The target was a beta/gamma crystallin from Burkholderiaceae: MIRRALAIIALALAQQAYAKPLAIPNDDSAADKAIAITTQYQLTHDNVECLQFDTFDKGTFYVVRVREIRPKACGGAPDVSPTLFFLKIRKSYGRTLMSADGDGSRYVLPKRVTKSD

The starting binder was an antibody Fv: VH: DVQLQESGPSLVKPSQTLSLTCSVTGDSLTYSLWSWIRKFPGNRLEYMGYVTYNGGTYYNPSLKSRISITRDTSKNQYYLDLNSVTTEDTATYYCANLNRGYWGQGTLVTVSA VL: DIVLTQSPATLSVTPGNSVSLSCRASQSIGDNLHWYQQKSHESPRLLIKFASQLASGIPSRFSGSGSGTDFTLSINSVETEDFGMYFCQQDYSNLRTFGGGTKLEIK

The predicted pose of the binder on its target:
């Protein structure tokens, strides 16, 4: 499933003129898409292994809450998992928006992050 | 379809190291928390810790001096080592990916002289 | 450690009746509470994630509610296959913790 999301991203880069995006049929696929988008746009300075991807099925789309996890290599304490942002992922196309406000009330196109969040 | 399977000895002597393997099929170890959980007699579940794809670990503080969780991404396996076991370490051991709801079948390990 | 306290320890029910199982957290954990069923000699089965989301393949007679510290698993019209142990589990902290369980048994 992660491999499918990576293949879609690679194909999109190589075939910008025409590509059919893959559907997101389940929670695992939604998490894989969220990982790919987080990595592609560098939405956080955290390594992906320092992140947890909580999936919420909302009918025609998923919401994925991206939380920090803190093993020692990822900064450690406090031993809690704060929310960094939300992604909204359409099931039919995988089109993804990112939360604009930390509470997930408003969504925008993902933008590459060039500073620490 | 993701499947997890524990393997290792069912009997370990006190003071020895308990070593278990979790084999993962149908998916890769990447981008997930790969956990060990144990269930004691009397139905108490204890979270032992996790390893990430890049080898990052988190251990239950009650076990931190005795526990090691490692992985081999080329074999799609991850491992539990628990040192200096006592009879109180007798439990059914599970490997799991809690985020995705995947559990192995569990393996009973008895610590006895 | 975040302690999860389940009650009652044992719940006896006649099939067809409805039940509710309680889980209380020692501190607020938002919606980071999950429910598992475990039958004898089986692995835990995820029923409810994030307090209220039904897991894939789980019958709609199961539902979950609550947030913060107080959580409830409800089973509408209990079936004979539902008897067994039920655990809550939190992932608000790196140290995941489990409740002590509720045994659902036939009355």
């Amino acid at each position: 499933m992660i491999r499918r999301a990576l293949a879609i991203i690679a194909l999109a880069l190589a075939q910008q003129a025409y590509a059919k995006p893959l559907a997101i049929p389940n929670d695992d696929s939604a998490a894989d898409k969220a990982i790919a988008i987080t990595t592609q746009y560098q939405l956080t300075h955290d390594n992906v292994e320092c992140l947890q991807f909580d999936t919420f099925d909302k009918g025609t789309f998923y919401v994925v809450r991206v939380r920090e996890i803190r093993p020692k290599a990822c900064g450690g304490a406090p031993d809690v998992s704060p929310t960094l942002f939300f992604l909204k992922i359409r099931k039919s196309y995988g089109r993804t928006l990112m939360s604009a406000d930390g509470d997930g009330s408003r969504y925008v196109l993902p933008k590459r992050v060039t500073k620490s969040d | 379809d993701v499947q997890l399977q524990e393997s290792g000895p069912s009997l370990v002597k006190p003071s020895q190291t308990l070593s278990l393997t979790c084999s993962v099929t149908g998916d890769s170890l990447t981008y997930s928390l790969w956990s060990w959980i144990r269930k004691f007699p009397g139905n108490r579940l204890e979270y032992m810790g996790y390893v990430t794809y890049n080898g990052g670990t988190y251990y239950n503080p009650s076990l931190k001096s005795r526990i090691s969780i490692t992985r081999d991404t080329s074999k799609n396996q991850y491992y539990l080592d628990l040192n200096s076991v006592t009879t109180e370490d007798t439990a059914t051991y599970y490997c799991a990916n809690l985020n995705r709801g995947y559990w192995g079948q569990g393996t009973l390990v008895t610590v006895s002289a | 450690d975040i302690v999860l306290t389940q009650s009652p320890a044992t719940l006896s029910v006649t099939p067809g009746n409805s039940v509710s199982l309680s889980c209380r957290a020692s501190q607020s954990i938002g919606d980071n509470l999950h429910w598992y069923q475990q039958k004898s000699h089986e692995s835990p089965r995820l029923l409810i994630k994030f307090a209220s989301q039904l897991a894939s393949g789980i019958p709609s007679r199961f539902s979950g509610s609550g947030s913060g510290t107080d959580f409830t698993l409800s089973i509408n019209s209990v079936e004979t296959e539902d008897f067994g142990m039920y655990f809550c589990q939190q992932d608000y902290s790196n140290l995941r913790t489990f409740g002590g369980g509720t045994k659902l048994e036939i009355k």

The site spanned an acidic helical patch (D27, D28, D32), strands mixing polar residues (Q52, D54, R65, R67) with hydrophobic F56 and I69, and loops around E49, P71 and D79. Numbering runs sequentially along each chain; binder residues are marked VH or VL, and unmarked residues are the target's. All structures and binding outcomes came from a predictive model, not an assay.

The model suggested that VH T52L, VH G55D and VL N94H left affinity far lower than in the parent, the best design so far. No reliable pose emerged. VH D55 may have been repelled by nearby E49, or the histidine may have disrupted VL N94's hydrogen bonds to R70 and D79.

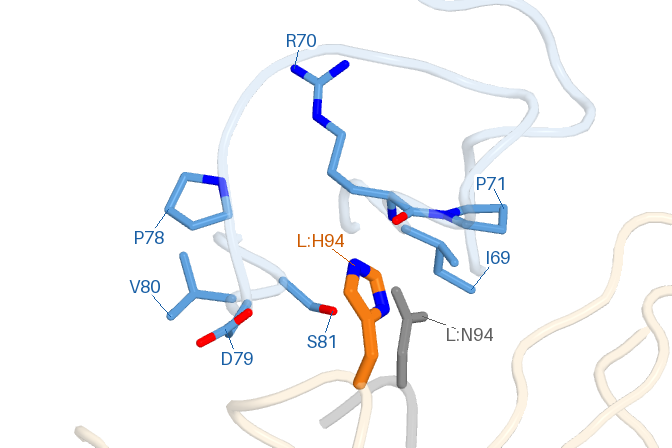
VL N94H, with the old side chain gray, the new one orange, and target residues including R70 and D79 blue. The close-ups each come from a single predicted structure, whose polar contacts are dashed; only those that persist from model to model count as bonds in the text.

VH N54S with VL Y92N sent predicted binding up. The serine gave up a hydrogen bond to E49, and the asparagine lost the tyrosine's packing on V80 and backbone bond with S81. These losses did not explain the gain, but the mutant became the parent.

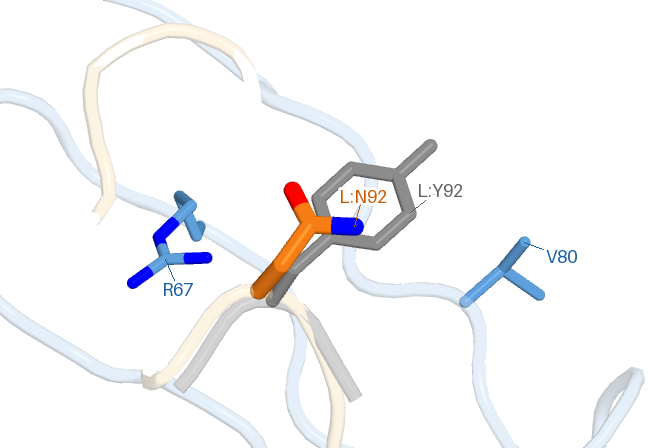
VL Y92N beside R67 and V80.

In this model, VH Y50S, VL D31N and VL R96V appeared to make binding far worse, and the mutant could not be placed confidently. The changes removed a ring resting on I69 and P71, a salt bridge to R65 and a hydrogen bond to Q52, respectively, so no single cause could be assigned.

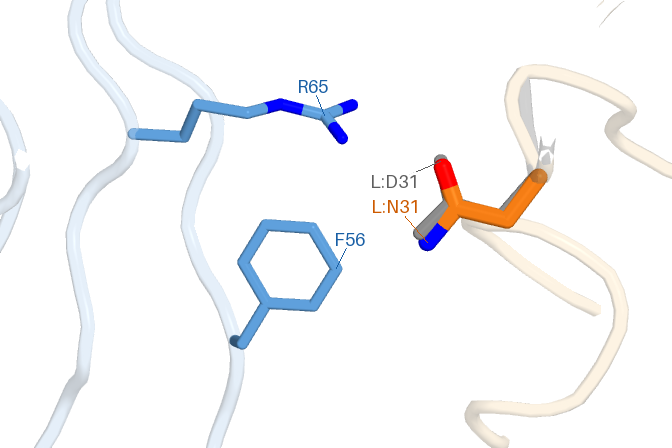
VL D31N near F56 and R65, overlaid on the parent's pose.

Modelled affinity came out higher with VH Y31P and VL D31I, and both were kept. The proline preserved packing against I35 and V48, while the isoleucine traded the R65 salt bridge for contact with F56. Covering an aromatic ring can be worth more than an exposed charge pair, which may have applied here.

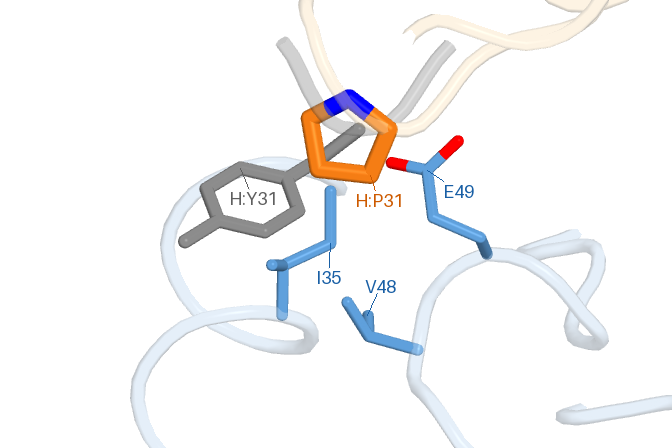
VH Y31P beside I35, V48 and E49.

With VH L29F, VL N92W and VL R96K, predicted binding fell sharply. Neither new ring found a real contact, the lysine lost the arginine's hydrogen bond to Q52, and VL S93 came off D79. Lysine keeps the charge but perhaps lacked the necessary reach.

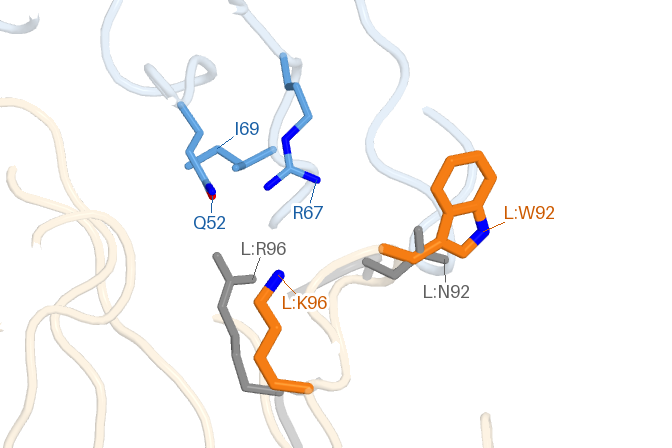
VL N92W and VL R96K with Q52, R67 and I69.

VH L33Y, VH T52I and VL N94Q appeared to make a better binder in the model, and this mutant became the parent. The tyrosine kept I69 and also reached Q52. The isoleucine exchanged a hydrogen bond to E49 for packing on E49 and P71. The glutamine retained hydrogen bonds to the backbone of R70 and P78 while adding packing on R70. Elsewhere VH N99 gained a bond to D54, and VL D91 lost one to Q52. Broader packing plausibly outweighed the polar losses.

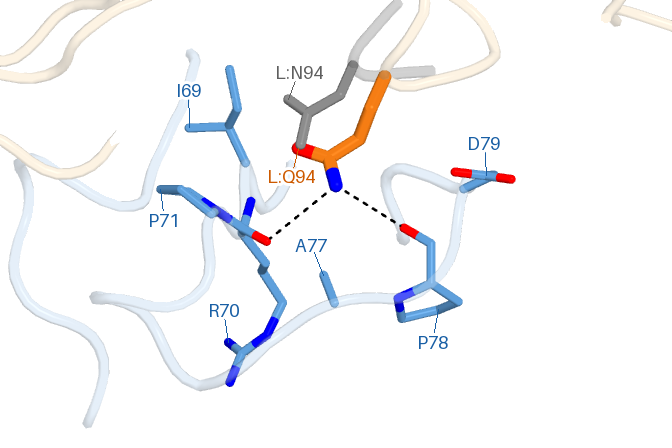
VL N94Q among R70, P71, P78 and D79.

The model suggested that VH P31I, VH Y33F and VH Y102W left affinity about where it was, so the parent stayed. The isoleucine lay against I35 instead of V48, the phenylalanine still covered Q52 and I69, and the tryptophan preserved the hydrogen bond to D28. The hydroxyl of VH Y33 therefore seemed dispensable.

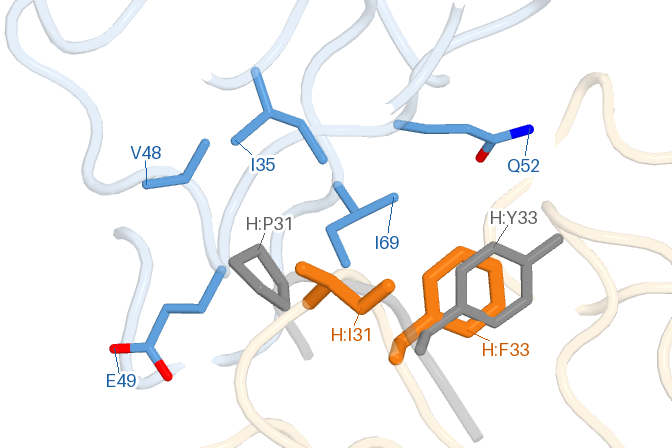
VH Y33F and VH P31I with I35, V48, Q52 and I69.

VH Y33I with VH N99Q brought computed binding down. The isoleucine still met Q52 and I69, while the glutamine held the F53 backbone but lost the hydrogen bond to D54. Either the missing ring or the longer amide could have been responsible.

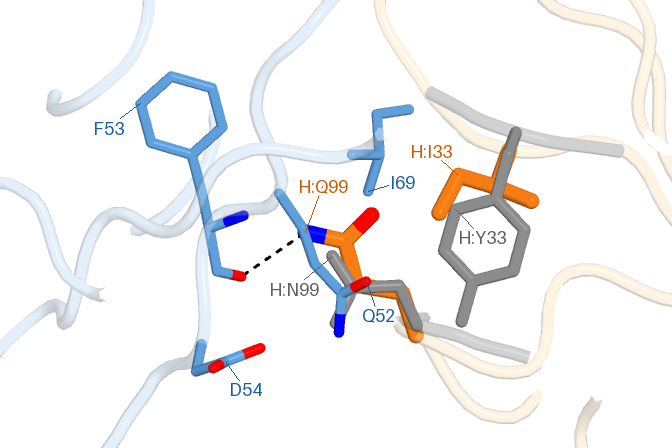
VH N99Q and VH Y33I near Q52, F53, D54 and I69.

In this model, VH Y50F and VH N99R appeared to leave the Fv worse at binding. The phenylalanine maintained packing on I69 and P71, but the arginine only grazed A31 and F53, forfeiting the asparagine's bonds to F53 and D54. As in the previous mutant, a longer side chain seemed to fit poorly here.

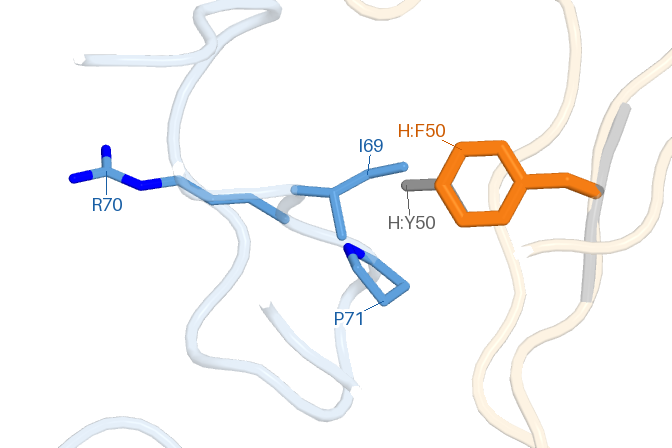
VH Y50F beside I69, R70 and P71.

Predicted affinity was far lower after VH R100D, VL N32V and VL F50L, with no dependable pose. The arginine had formed salt bridges with D28 and D32, so an aspartate probably faced repulsion. The VL changes also removed an amide bonded to R65 and a ring lying against D54 and F56.

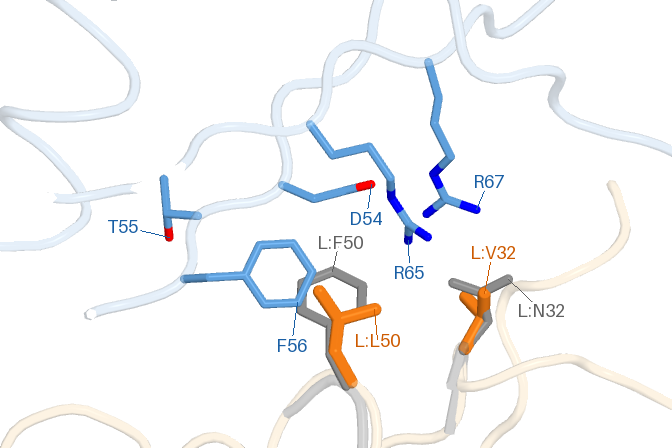
VL F50L and VL N32V near D54, F56 and R65, overlaid on the parent's pose.

VH R100N with VL F50Y drove modelled binding steeply down, again leaving the pose uncertain. Even a neutral replacement would sacrifice the salt bridges to D28 and D32, although the new hydroxyl near D54 and F56 may also have interfered.

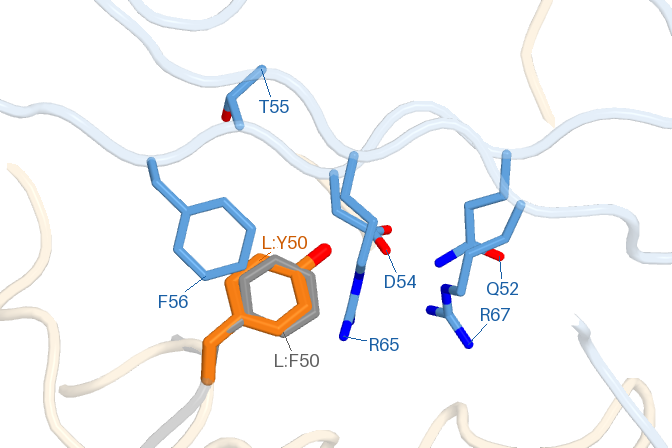
VL F50Y with D54, F56, R65 and R67.

VH Y53I and VL K49S appeared to make a far poorer binder, for which the model found no convincing placement. The tyrosine had only brushed E49, whereas the lysine had paired with D27 and hydrogen-bonded to T55. Losing that framework residue was thus the likelier cause.

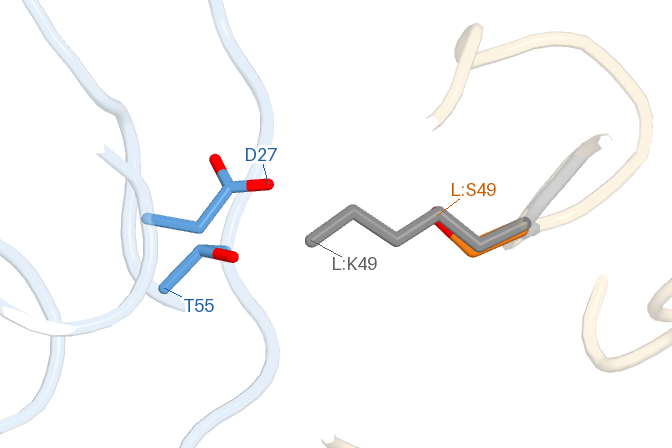
VL K49S near D27 and T55, overlaid on the parent's pose.

The model suggested that VH P31M and VL D91W left affinity much lower. The methionine extended packing from V48 to I35 and E49, but the tryptophan lost the salt bridge to R67, and VH Y50 and VH I52 came away from P71. Added bulk may have pried the surfaces apart.

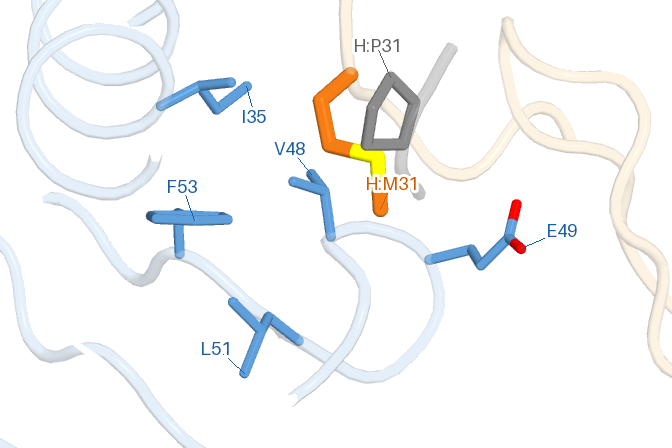
VH P31M among I35, V48 and E49.

With VH T57N and VL Q94Y, predicted binding dropped a long way. Backbone bonds formed with K72 and D79, respectively, but the glutamine's bonds to R70 and P78 vanished, as did the bond from VH N99 to F53. A ring was perhaps a poor substitute for an amide against this loop.

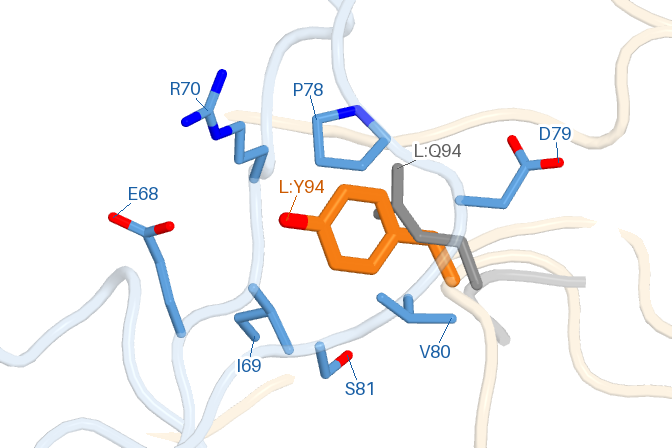
VL Q94Y with I69, R70, P78, D79 and S81.

In this model, VH Y33F, VH S54K and VL F50V appeared to weaken binding greatly. The phenylalanine, tolerated earlier, kept Q52 and I69. Suspicion fell instead on the lysine, which lost the hydrogen bonds that serine made to E49 in this parent, and on the valine, which offered D54 and F56 a smaller surface.

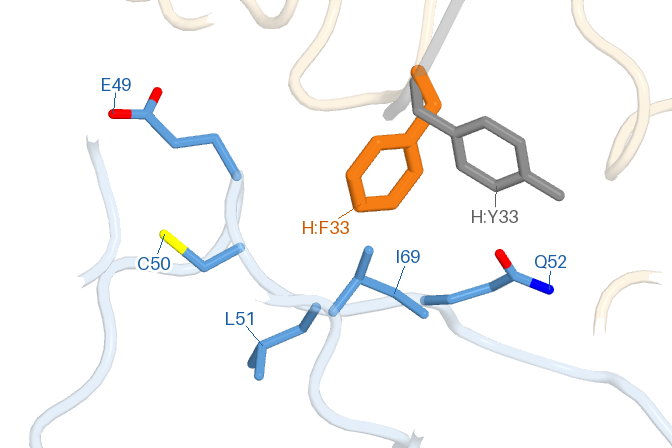
VH Y33F beside L51, Q52 and I69.

Computed affinity ended far lower with VH Y33E, VH S54D and VH G56A. The glutamate scarcely reached Q52 and I69, the aspartate left E49, and the pose shifted, with the alanine meeting P71 as VH Y50 lost it. Negative charge near E49 may have forced the move.

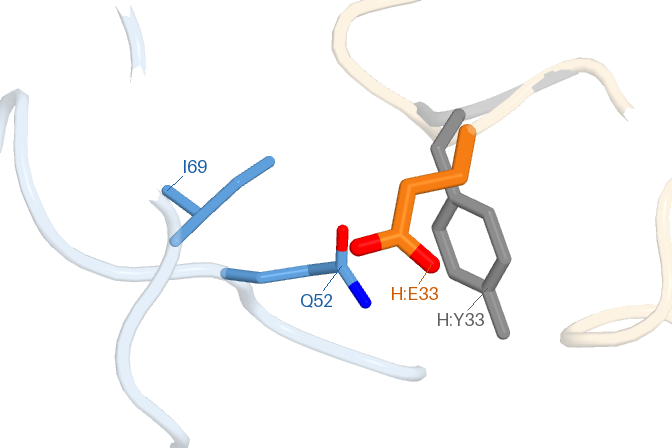
VH Y33E near Q52 and I69, with the parent overlaid on the new pose.

VH T57I, VH Y58F and VL D91Q sent predicted binding far down, without a trustworthy pose. The VH residues had made only glancing contact around P71, while the aspartate had paired with R67. That salt bridge seemed worth keeping despite the like charge of nearby D54.

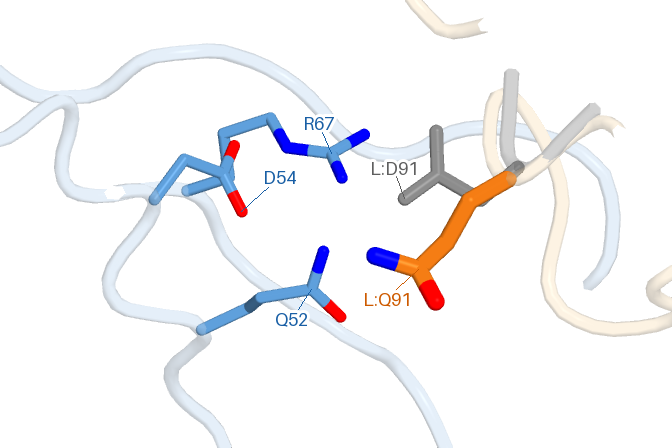
VL D91Q with Q52, D54 and R67.

The best design, predicted to bind far better than the start, carried VH Y31P, VH L33Y, VH T52I, VH N54S, VL D31I, VL Y92N and VL N94Q: VH: DVQLQESGPSLVKPSQTLSLTCSVTGDSLTPSYWSWIRKFPGNRLEYMGYVIYSGGTYYNPSLKSRISITRDTSKNQYYLDLNSVTTEDTATYYCANLNRGYWGQGTLVTVSA VL: DIVLTQSPATLSVTPGNSVSLSCRASQSIGINLHWYQQKSHESPRLLIKFASQLASGIPSRFSGSGSGTDFTLSINSVETEDFGMYFCQQDNSQLRTFGGGTKLEIK

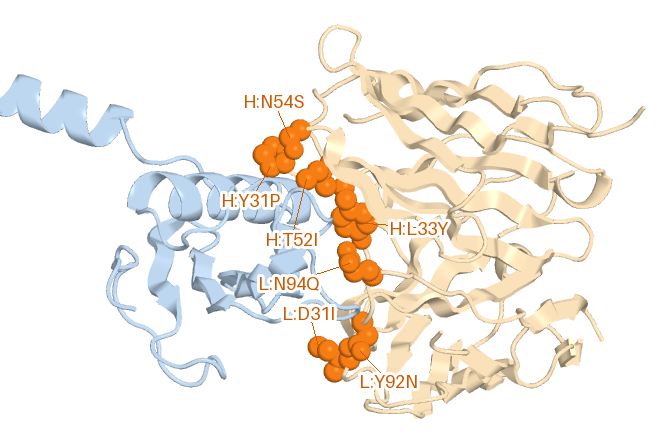
The final complex, with the target pale blue, the binder pale orange and the changed side chains as orange spheres.

Because the changes came in groups, preferences at single positions remained inferences. The predictions favored matched charges: VH R100 against D28 and D32, VL K49 against D27, and VL D91 against R67. They favored aromatic rings at VH 33 and VH 50 around I69 and at VL 50 on F56, supported by compact hydrophobic residues at VH 31, VH 52 and VL 31. Polar positions did best with hydrogen-bonding side chains of suitable length: VH S54 for E49, VH N99 for F53 and D54, VL Q94 for the backbone of R70 and P78, and VL R96 for Q52. The predictions argued against breaking those salt bridges, adding acids near E49, lengthening VH 99, shrinking either chain's residue 50, or placing large rings at VL 91 or VL 94.